Engineer: The target is a Microbacteriaceae trypsin, a serine protease, with this sequence: MALAPSVPAGALIGGTPVAVGERPYFATVSGPAGVCGGAMIGTEWAITAGHCVAQGDARDVVVTAGWTRAGEGRPVTLHGIQAYWHPTVDMALIRVPATPGIATVPLADAPLVAGDTYISVGAGEGSGERLTEGRFRIDWASPYWEFTAKGATGTEGNCYGDSGSPDIVETSAGDRLVGVAWAITPQTCGPTTRSRSYNVWYPATRQWIASVTGGATS

The starting minibinder is: EEELFDDFELYELLQEYFGDNQKKQYKFGLKVRKRFYKENGGSDIFESEEEKQKFLKSFYELFQKLKENGLIDEFLDSDDDDSYLDWR

Computed backbone of the complex, before any changes:
């Protein structure tokens, strides 16, 4: 008798496993509001969806980040120090104790447009579960804060618990963060559901990130 | 014929007012967005500079009115919810 895994956690619908050591900047963000995804964007900074950290105190938030260096160590558990919210959209920054050498993801500085694809990375339930990822195609990108997308092959979809998940593009110089997932529409999980993300390339959002972090991002 | 303004200027005004009360800033932003969507036919999508400026202007005017009348905390304590942003 083989035991099946108890729960495929937080995984995107139609996602595939992330290879060991890939997406090392991914962070699980958990607290009174539930379990969300996120990403390390600086040695003491995680980014996630705003609602993910809106309940309780920032010190009740636990950020679990992947490898401290490629192929070394285990996920680190970091307690939140302070949370900062974007004033007009559902995006938040969480300050945590600095971990020298922790992997981070640089912010993209060029917009995506309709037709472009990105990869969304999802966390499993509980610490230590396998990450999954799925490719999405943008069907609409606001000139401002938001973009929406559907699964690139018609099988992928974000679901509940994918809030805060990083949307990334792969470049010759490494991965770049393009957005943070915050909602689905309609609010029914499935490959036909549109994912909604706030981007990180919009100048006012970048200015806000820089102001809050003092430029301490990668 | 309205003047465009830099949305980061609005962010700075909100940060100056709320300061370390970051959660109040978030709750205020949610309530303003929800009110704006209700008043504009339920749309929560910004597709044009006109729509963005209408939102930012509404946000600013409401903020200044509530601040000048000492009503920000009363507005925050209303029973409006933020459920449209909680998709879990």
């Amino acid at each position: 008798m083989a035991l099946a895994p108890s729960v495929p956690a937080g995984a995107l619908i139609g996602g595939t496993p992330v290879a060991v050591g890939e997406r090392p900047y991914f962070a699980t963000v958990s607290g009174p509001a539930g379990v969300c995804g996120g990403a390390m964007i600086g040695t003491e900074w995680a980014i996630t969806a705003g609602h993910c950290v809106a309940q309780g105190d920032a010190r009740d938030v636990v950020v679990t980040a992947g490898w401290t260096r490629a192929g070394e160590g285990r996920p680190v558990t970091l307690h939140g120090i302070q949370a900062y919210w974007h004033p007009t959209v559902d995006m938040a920054l969480i300050r945590v104790p600095a971990t020298p050498g922790i992997a981070t993801v640089p912010l993209a500085d060029a917009p995506l447009v309709a037709g472009d694809t990105y990869i969304s990375v999802g966390a499993g339930e509980g610490s230590g579960e396998r990450l999954t990822e799925g490719r999405f195609r943008i069907d609409w990108a606001s000139p401002y804060w938001e973009f929406t997308a559907k699964g690139a092959t018609g099988t992928e979809g974000n679901c509940y618990g994918d809030s805060g998940s990083p949307d990334i593009v792969e470049t010759s110089a490494g991965d770049r963060l393009v957005g943070v997932a915050w909602a689905i529409t309609p609010q029914t999980c499935g490959p036909t559901t549109r994912s909604r993300s706030y981007n990180v390339w919009y100048p006012a959002t970048r200015q806000w990130i820089a102001s809050v972090t003092g430029g301490a991002t990668s | 014929e309205e003047e465009l303004f830099d949305d980061f200027e609005l962010y700075e005004l909100l940060q100056e007012y709320f300061g370390d009360n970051q959660k109040k800033q978030y709750k205020f932003g949610l309530k303003v967005r929800k009110r704006f969507y209700k008043e504009n036919g339920g749309s929560d999508i910004f597709e044009s500079e006109e729509e963005k400026q209408k939102f930012l202007k509404s946000f600013y005017e409401l903020f200044q009115k509530l601040k000048e009348n000492g009503l920000i905390d009363e507005f925050l304590d209303s029973d409006d919810d933020d459920s449209y942003l909680d998709w879990r």

Where does it sit?

Analyst: Across the target's H86–D90 loop, an aromatic patch around W140, Y144 and W145, and a pocket near H51 and W182. All structures and effects here are model predictions, untested by experiment.

Engineer: Each round is compared with the parent, the best binder so far. What about S48→I and W87→R?

Analyst: S48 grazes target Y144; W87 fills the target's H51/W182 pocket. The predicted effect is strongly negative. I48's backbone hydrogen-bonds to Y144, but R87 only brushes target Y160. Arginine may suit the pocket poorly, though neither swap is isolated.

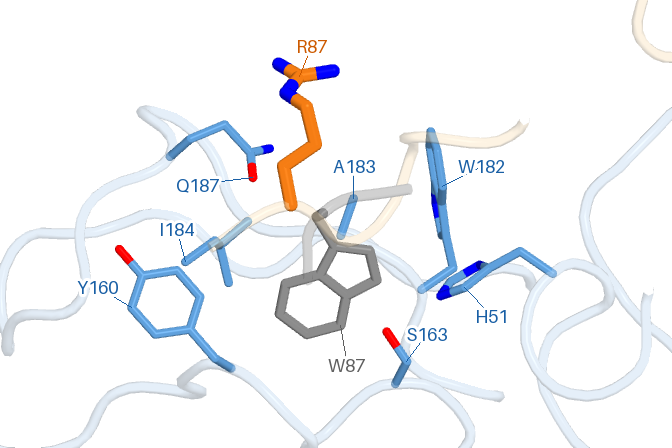
Binder W87→R near target H51, Y160 and W182, with the old side chain gray, the new orange and target residues blue. Dashes in these pictures mark polar contacts in a single prediction; a bond that most other predictions lack is treated as absent in the text.

Engineer: F8→H and R33→K?

Analyst: F8 lies against target Q207 and W208; R33 hydrogen-bonds to target Y198 and T88's backbone. The pair underperforms badly in silico. H8 loses W208 and K33 loses Y198, suggesting that hydrophobic surface, arginine's reach or both matter.

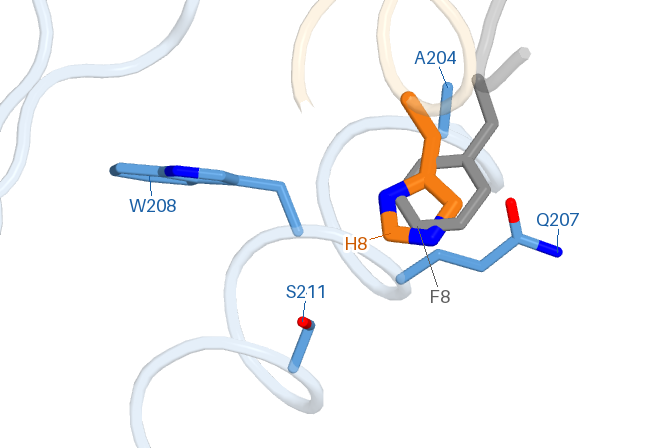
Binder F8→H beside target Q207 and W208.

Engineer: F46→I and W87→Y?

Analyst: F46 touches target W145 and bonds through its backbone to target S142; W87 occupies the pocket. The predicted effect is positive, and both swaps carry forward. I46 contacts target Y144 as well as W145, perhaps fitting that patch better. Y87 gives up most pocket contacts, so the gain is not fully explained.

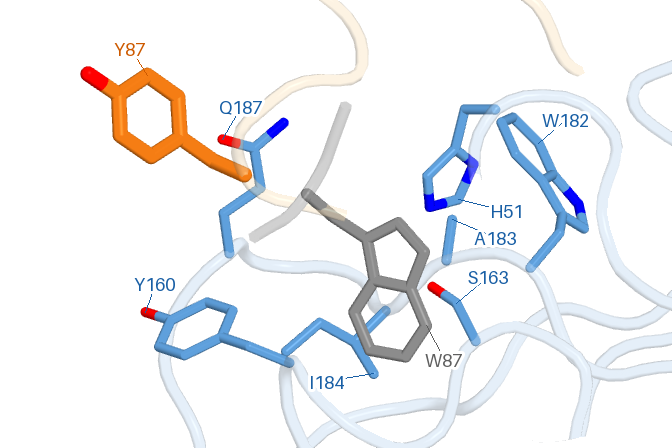
Binder W87→Y near target H51, Y160 and Q187.

Engineer: Y26→L and I45→R?

Analyst: Y26 rests on target G50, A54 and W85; I45 on target W140 and R196. Together they are predicted to be very damaging. L26 loses A54, while R45 hydrogen-bonds to target T148 but approaches the like charge of target R194. Lost packing or repulsion could be responsible.

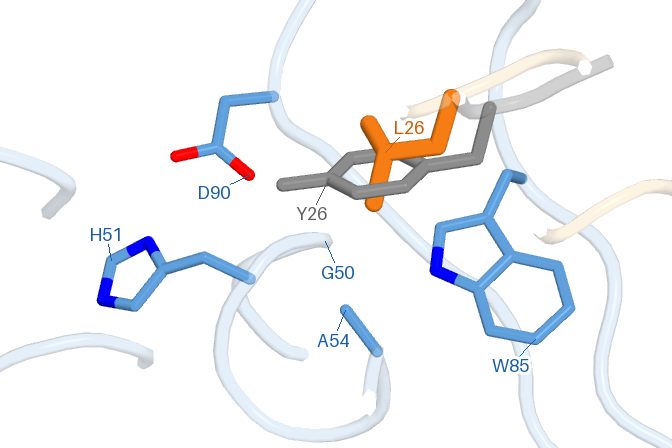
Binder Y26→L near target G50, A54 and W85.

Engineer: L10→E and E49→D?

Analyst: L10 skims target T88; E49 hydrogen-bonds to target Y144. This design falls far below the parent in silico. D49 keeps its bonds and E10 contacts T88, but binder K52 and F55 lose packing, possibly reflecting a shifted third helix.

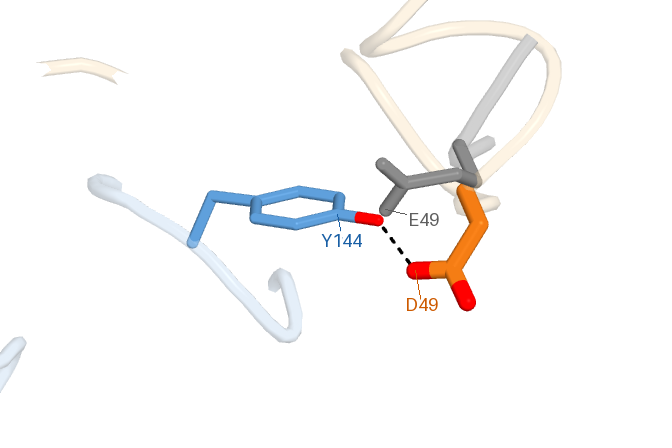
Binder E49→D beside target Y144.

Engineer: K23→R and Q25→E?

Analyst: Both hydrogen-bond to target backbone, K23 at A54 and G56, Q25 at W85. The predicted effect is sharply negative. R23 preserves its bonds, whereas E25 loses its own, plausibly because glutamate lacks glutamine's hydrogen-bond donor.

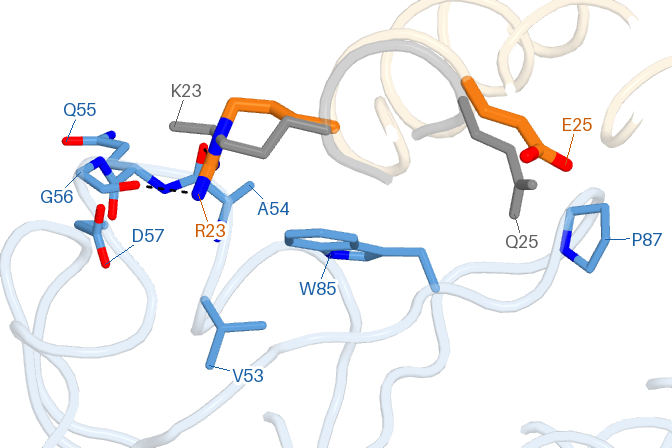
Binder K23→R and Q25→E near target A54, G56 and W85.

Engineer: G29→Q and I45→R?

Analyst: G29 hardly reaches target P87; I45 contacts target W140 and R196. The pair outperforms in silico and becomes the parent. Q29 hydrogen-bonds to the backbone of target H86, P87 and V89, while R45 retains only W140. Glutamine filling a gap is the likelier cause. R45 is evidently acceptable here, which casts suspicion on the earlier Y26→L.

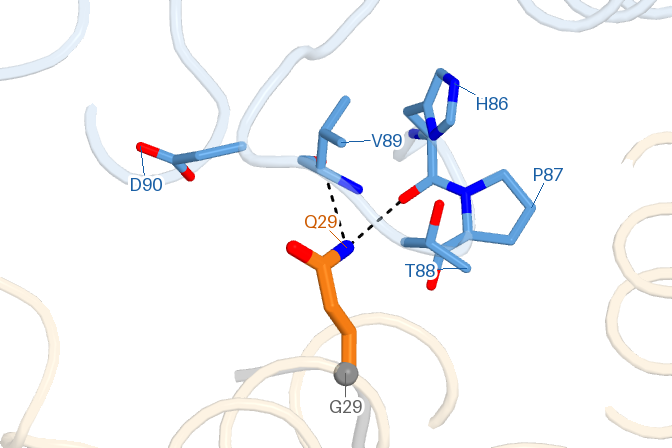
Binder G29→Q against target H86, P87 and V89.

Engineer: D86→G and R88→I?

Analyst: D86 grazes target Q187; R88 leans on target Y160. The swaps are predicted to be tolerated, leaving the parent unchanged. I88 nestles against target W182, A183 and I184, and both new residues form backbone hydrogen bonds, without a net gain.

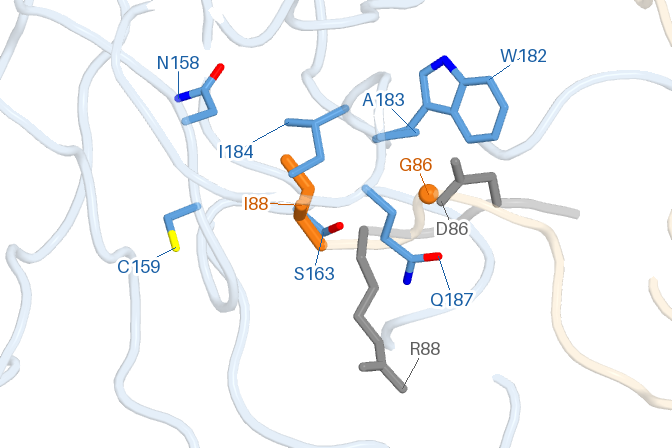
Binder D86→G and R88→I near target S163, W182 and I184.

Engineer: S48→T with R88→I?

Analyst: S48's backbone bonds to target Y144, and R88 touches target Y160. The predicted effect is neutral, so neither is kept. T48 loses that bond; I88 again enters the pocket. Extra contacts from this probably flexible tail may be worth little.

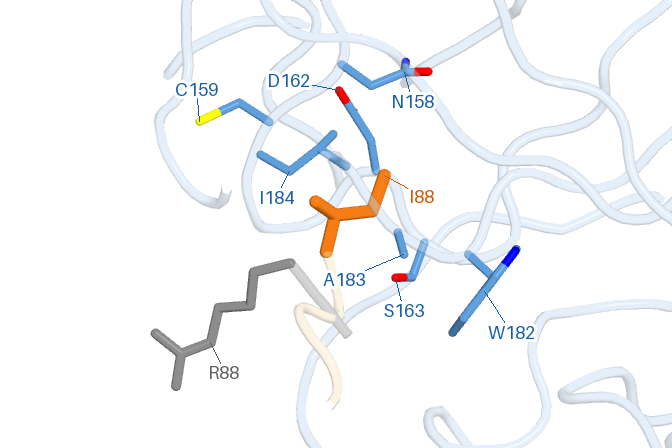
Binder R88→I near target D162, S163 and W182.

Engineer: L10→I and D82→P?

Analyst: L10 just reaches target T88; D82 has no lasting partner. The design matches the parent in silico and is set aside. Neither replacement holds a target contact, suggesting peripheral positions.

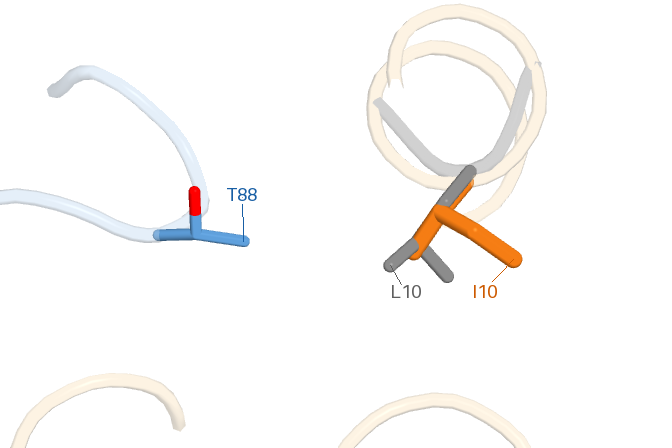
Binder L10→I near target T88.

Engineer: S83→N and L85→F?

Analyst: S83 makes no stable contact; L85 lies on target W182. Both are predicted to be tolerated, but the parent stays. N83 remains free and F85 keeps W182, which apparently accepts either hydrophobic partner.

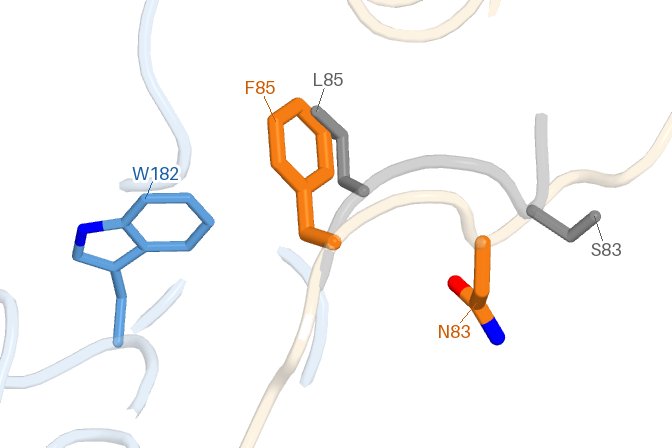
Binder S83→N and L85→F near target W182.

Engineer: L4→K and D86→G?

Analyst: L4 has no regular target contact; D86 brushes target Q187. The predicted effect is negligible, and the parent stands. K4 finds no partner and G86 only skims the pocket, so neither position seems to contribute much.

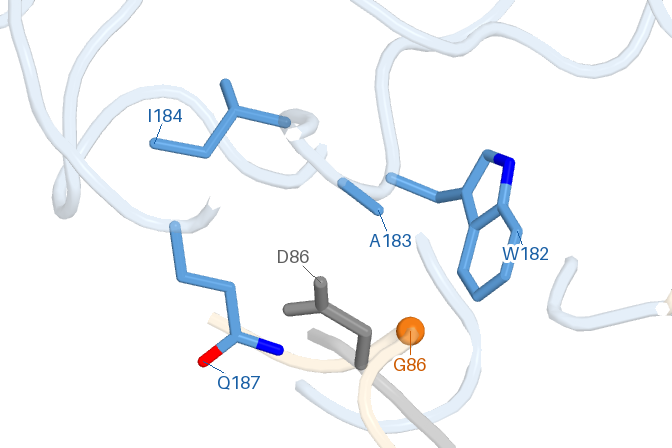
Binder D86→G near target W182, A183 and Q187.

Engineer: F59→M and R88→I?

Analyst: F59 presses on target T88, R88 on target Y160. The combination is predicted to be highly damaging. I88 fills the pocket as before, but M59 leaves T88 and binder D7 loses target Y202. Since I88 is tolerated in other pairings, losing the phenylalanine is the probable cause.

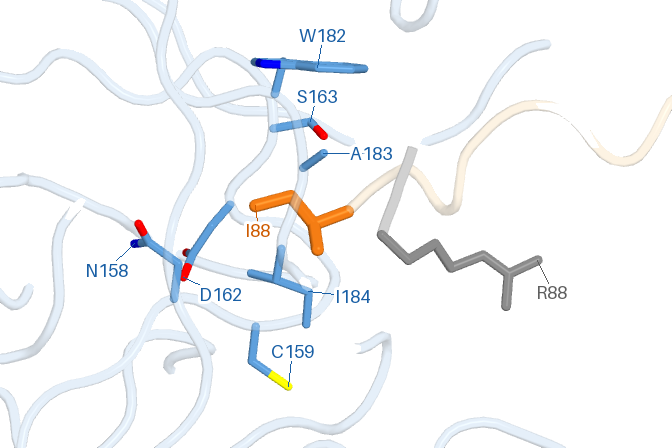
Binder R88→I near target S163, W182 and I184.

Engineer: K23→H and L56→F?

Analyst: K23 bonds to the target backbone at A54 and G56; L56 contacts target W145. They perform like the parent in silico and are not adopted. H23 retains the G56 bond and F56 keeps W145, which may be enough.

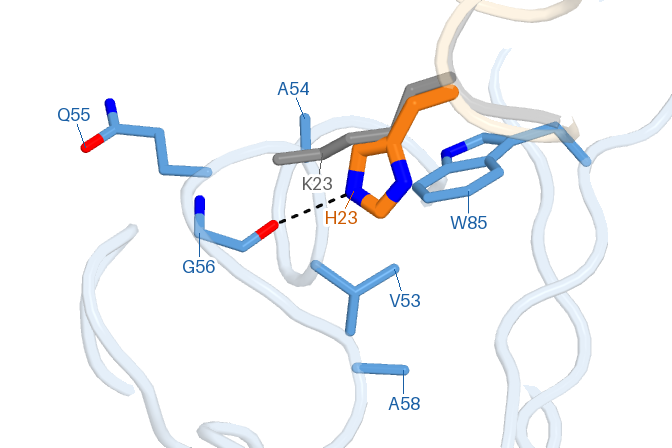
Binder K23→H near target A54, G56 and W85.

Engineer: D20→N and I46→Y?

Analyst: D20 grazes target Q82; I46 sits against target Y144 and W145. The predicted effect is heavily negative. N20 changes little, while Y46 loses Y144 and binder D7 leaves target Y202. A bulky ring at 46 may displace the binder, consistent with the earlier round replacing F46.

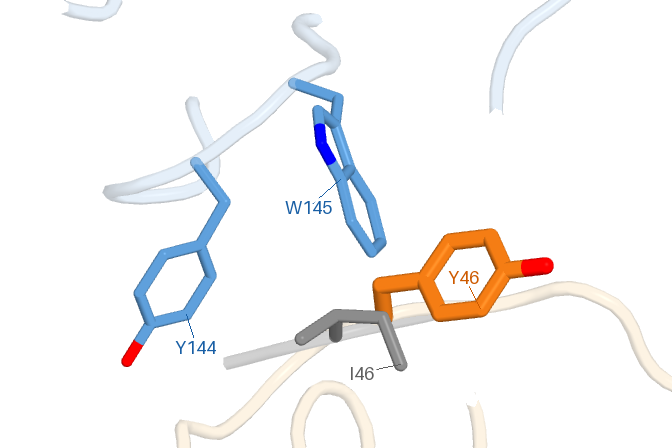
Binder I46→Y beside target Y144 and W145.

Engineer: D86→P and Y87→F?

Analyst: D86 skims target Q187; Y87 now touches target H51 and W182. The pair is predicted to be tolerated, without replacing the parent. P86 packs against W182, and F87 trades H51 for target S163, A183 and I184. The tyrosine hydroxyl appears dispensable.

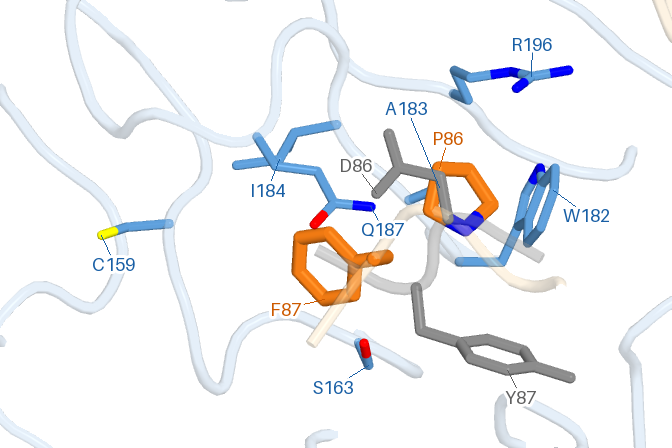
Binder D86→P and Y87→F near target S163, W182 and I184.

Engineer: D7→F and K52→L?

Analyst: Both hydrogen-bond to target Y202, and K52 also lies along target Y144 and W145. The design underperforms severely in silico. Neither replacement side chain can make those bonds. F7 moves onto the target's H86–T88 stretch, where binder Y11 loses contacts, so lost polar anchors and crowding may both contribute.

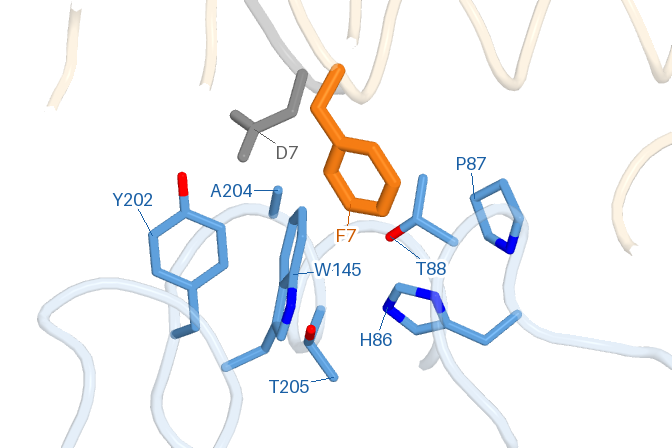
Binder D7→F near target H86, T88 and Y202.

Engineer: Q29→D and R88→T?

Analyst: Q29 holds the target backbone at H86, P87 and V89; R88 touches target Y160. The predicted effect is strongly negative. T88 of the binder gains backbone bonds in the pocket, but D29 loses all of glutamine's. Aspartate, shorter and unable to donate hydrogen bonds, is the likely culprit.

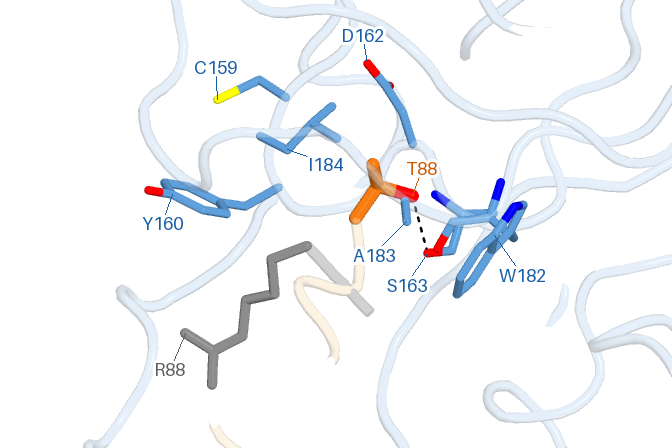
Binder R88→T near target S163, W182 and I184.

Engineer: Which design is best overall?

Analyst: The one carrying G29→Q, I45→R, F46→I and W87→Y, which outperforms the start in silico and has a confidently predicted interface: EEELFDDFELYELLQEYFGDNQKKQYKFQLKVRKRFYKENGGSDRIESEEEKQKFLKSFYELFQKLKENGLIDEFLDSDDDDSYLDYR

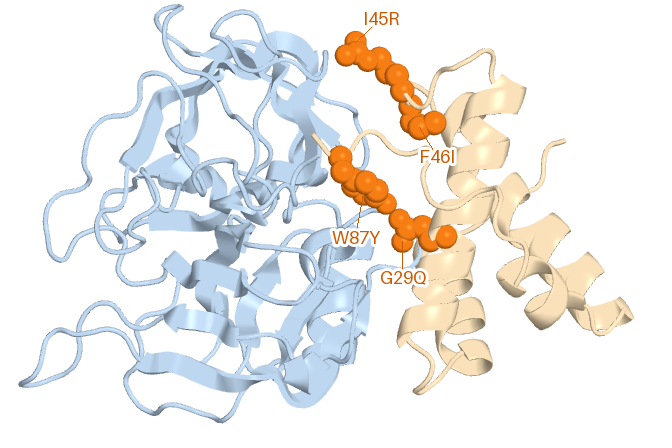
The final complex, with the target pale blue, the binder pale orange and side chains differing from the start as orange spheres.

Engineer: What does this target want from a binder?

Analyst: Every swap comes paired, so individual preferences are inferred. The predictions favor a well-held target W85–D90 stretch: binder glutamines at 25 and 29 for backbone hydrogen bonds, with aromatic Y11, Y26 and F59 around it. They favor compact, hydrophobic I46 against target Y144 and W145, and polar D7 and K52 for target Y202. Binder F8, R33 and E49 also look worth keeping.

The binder's tail is more permissive, accepting tyrosine or phenylalanine at 87, though deeper pocket contacts bring no predicted gain. The predictions disfavor acids at binder positions 25 and 29, tyrosine at 46, losing the rings at 26 or 59, and replacing the Y202 partners with hydrophobic side chains.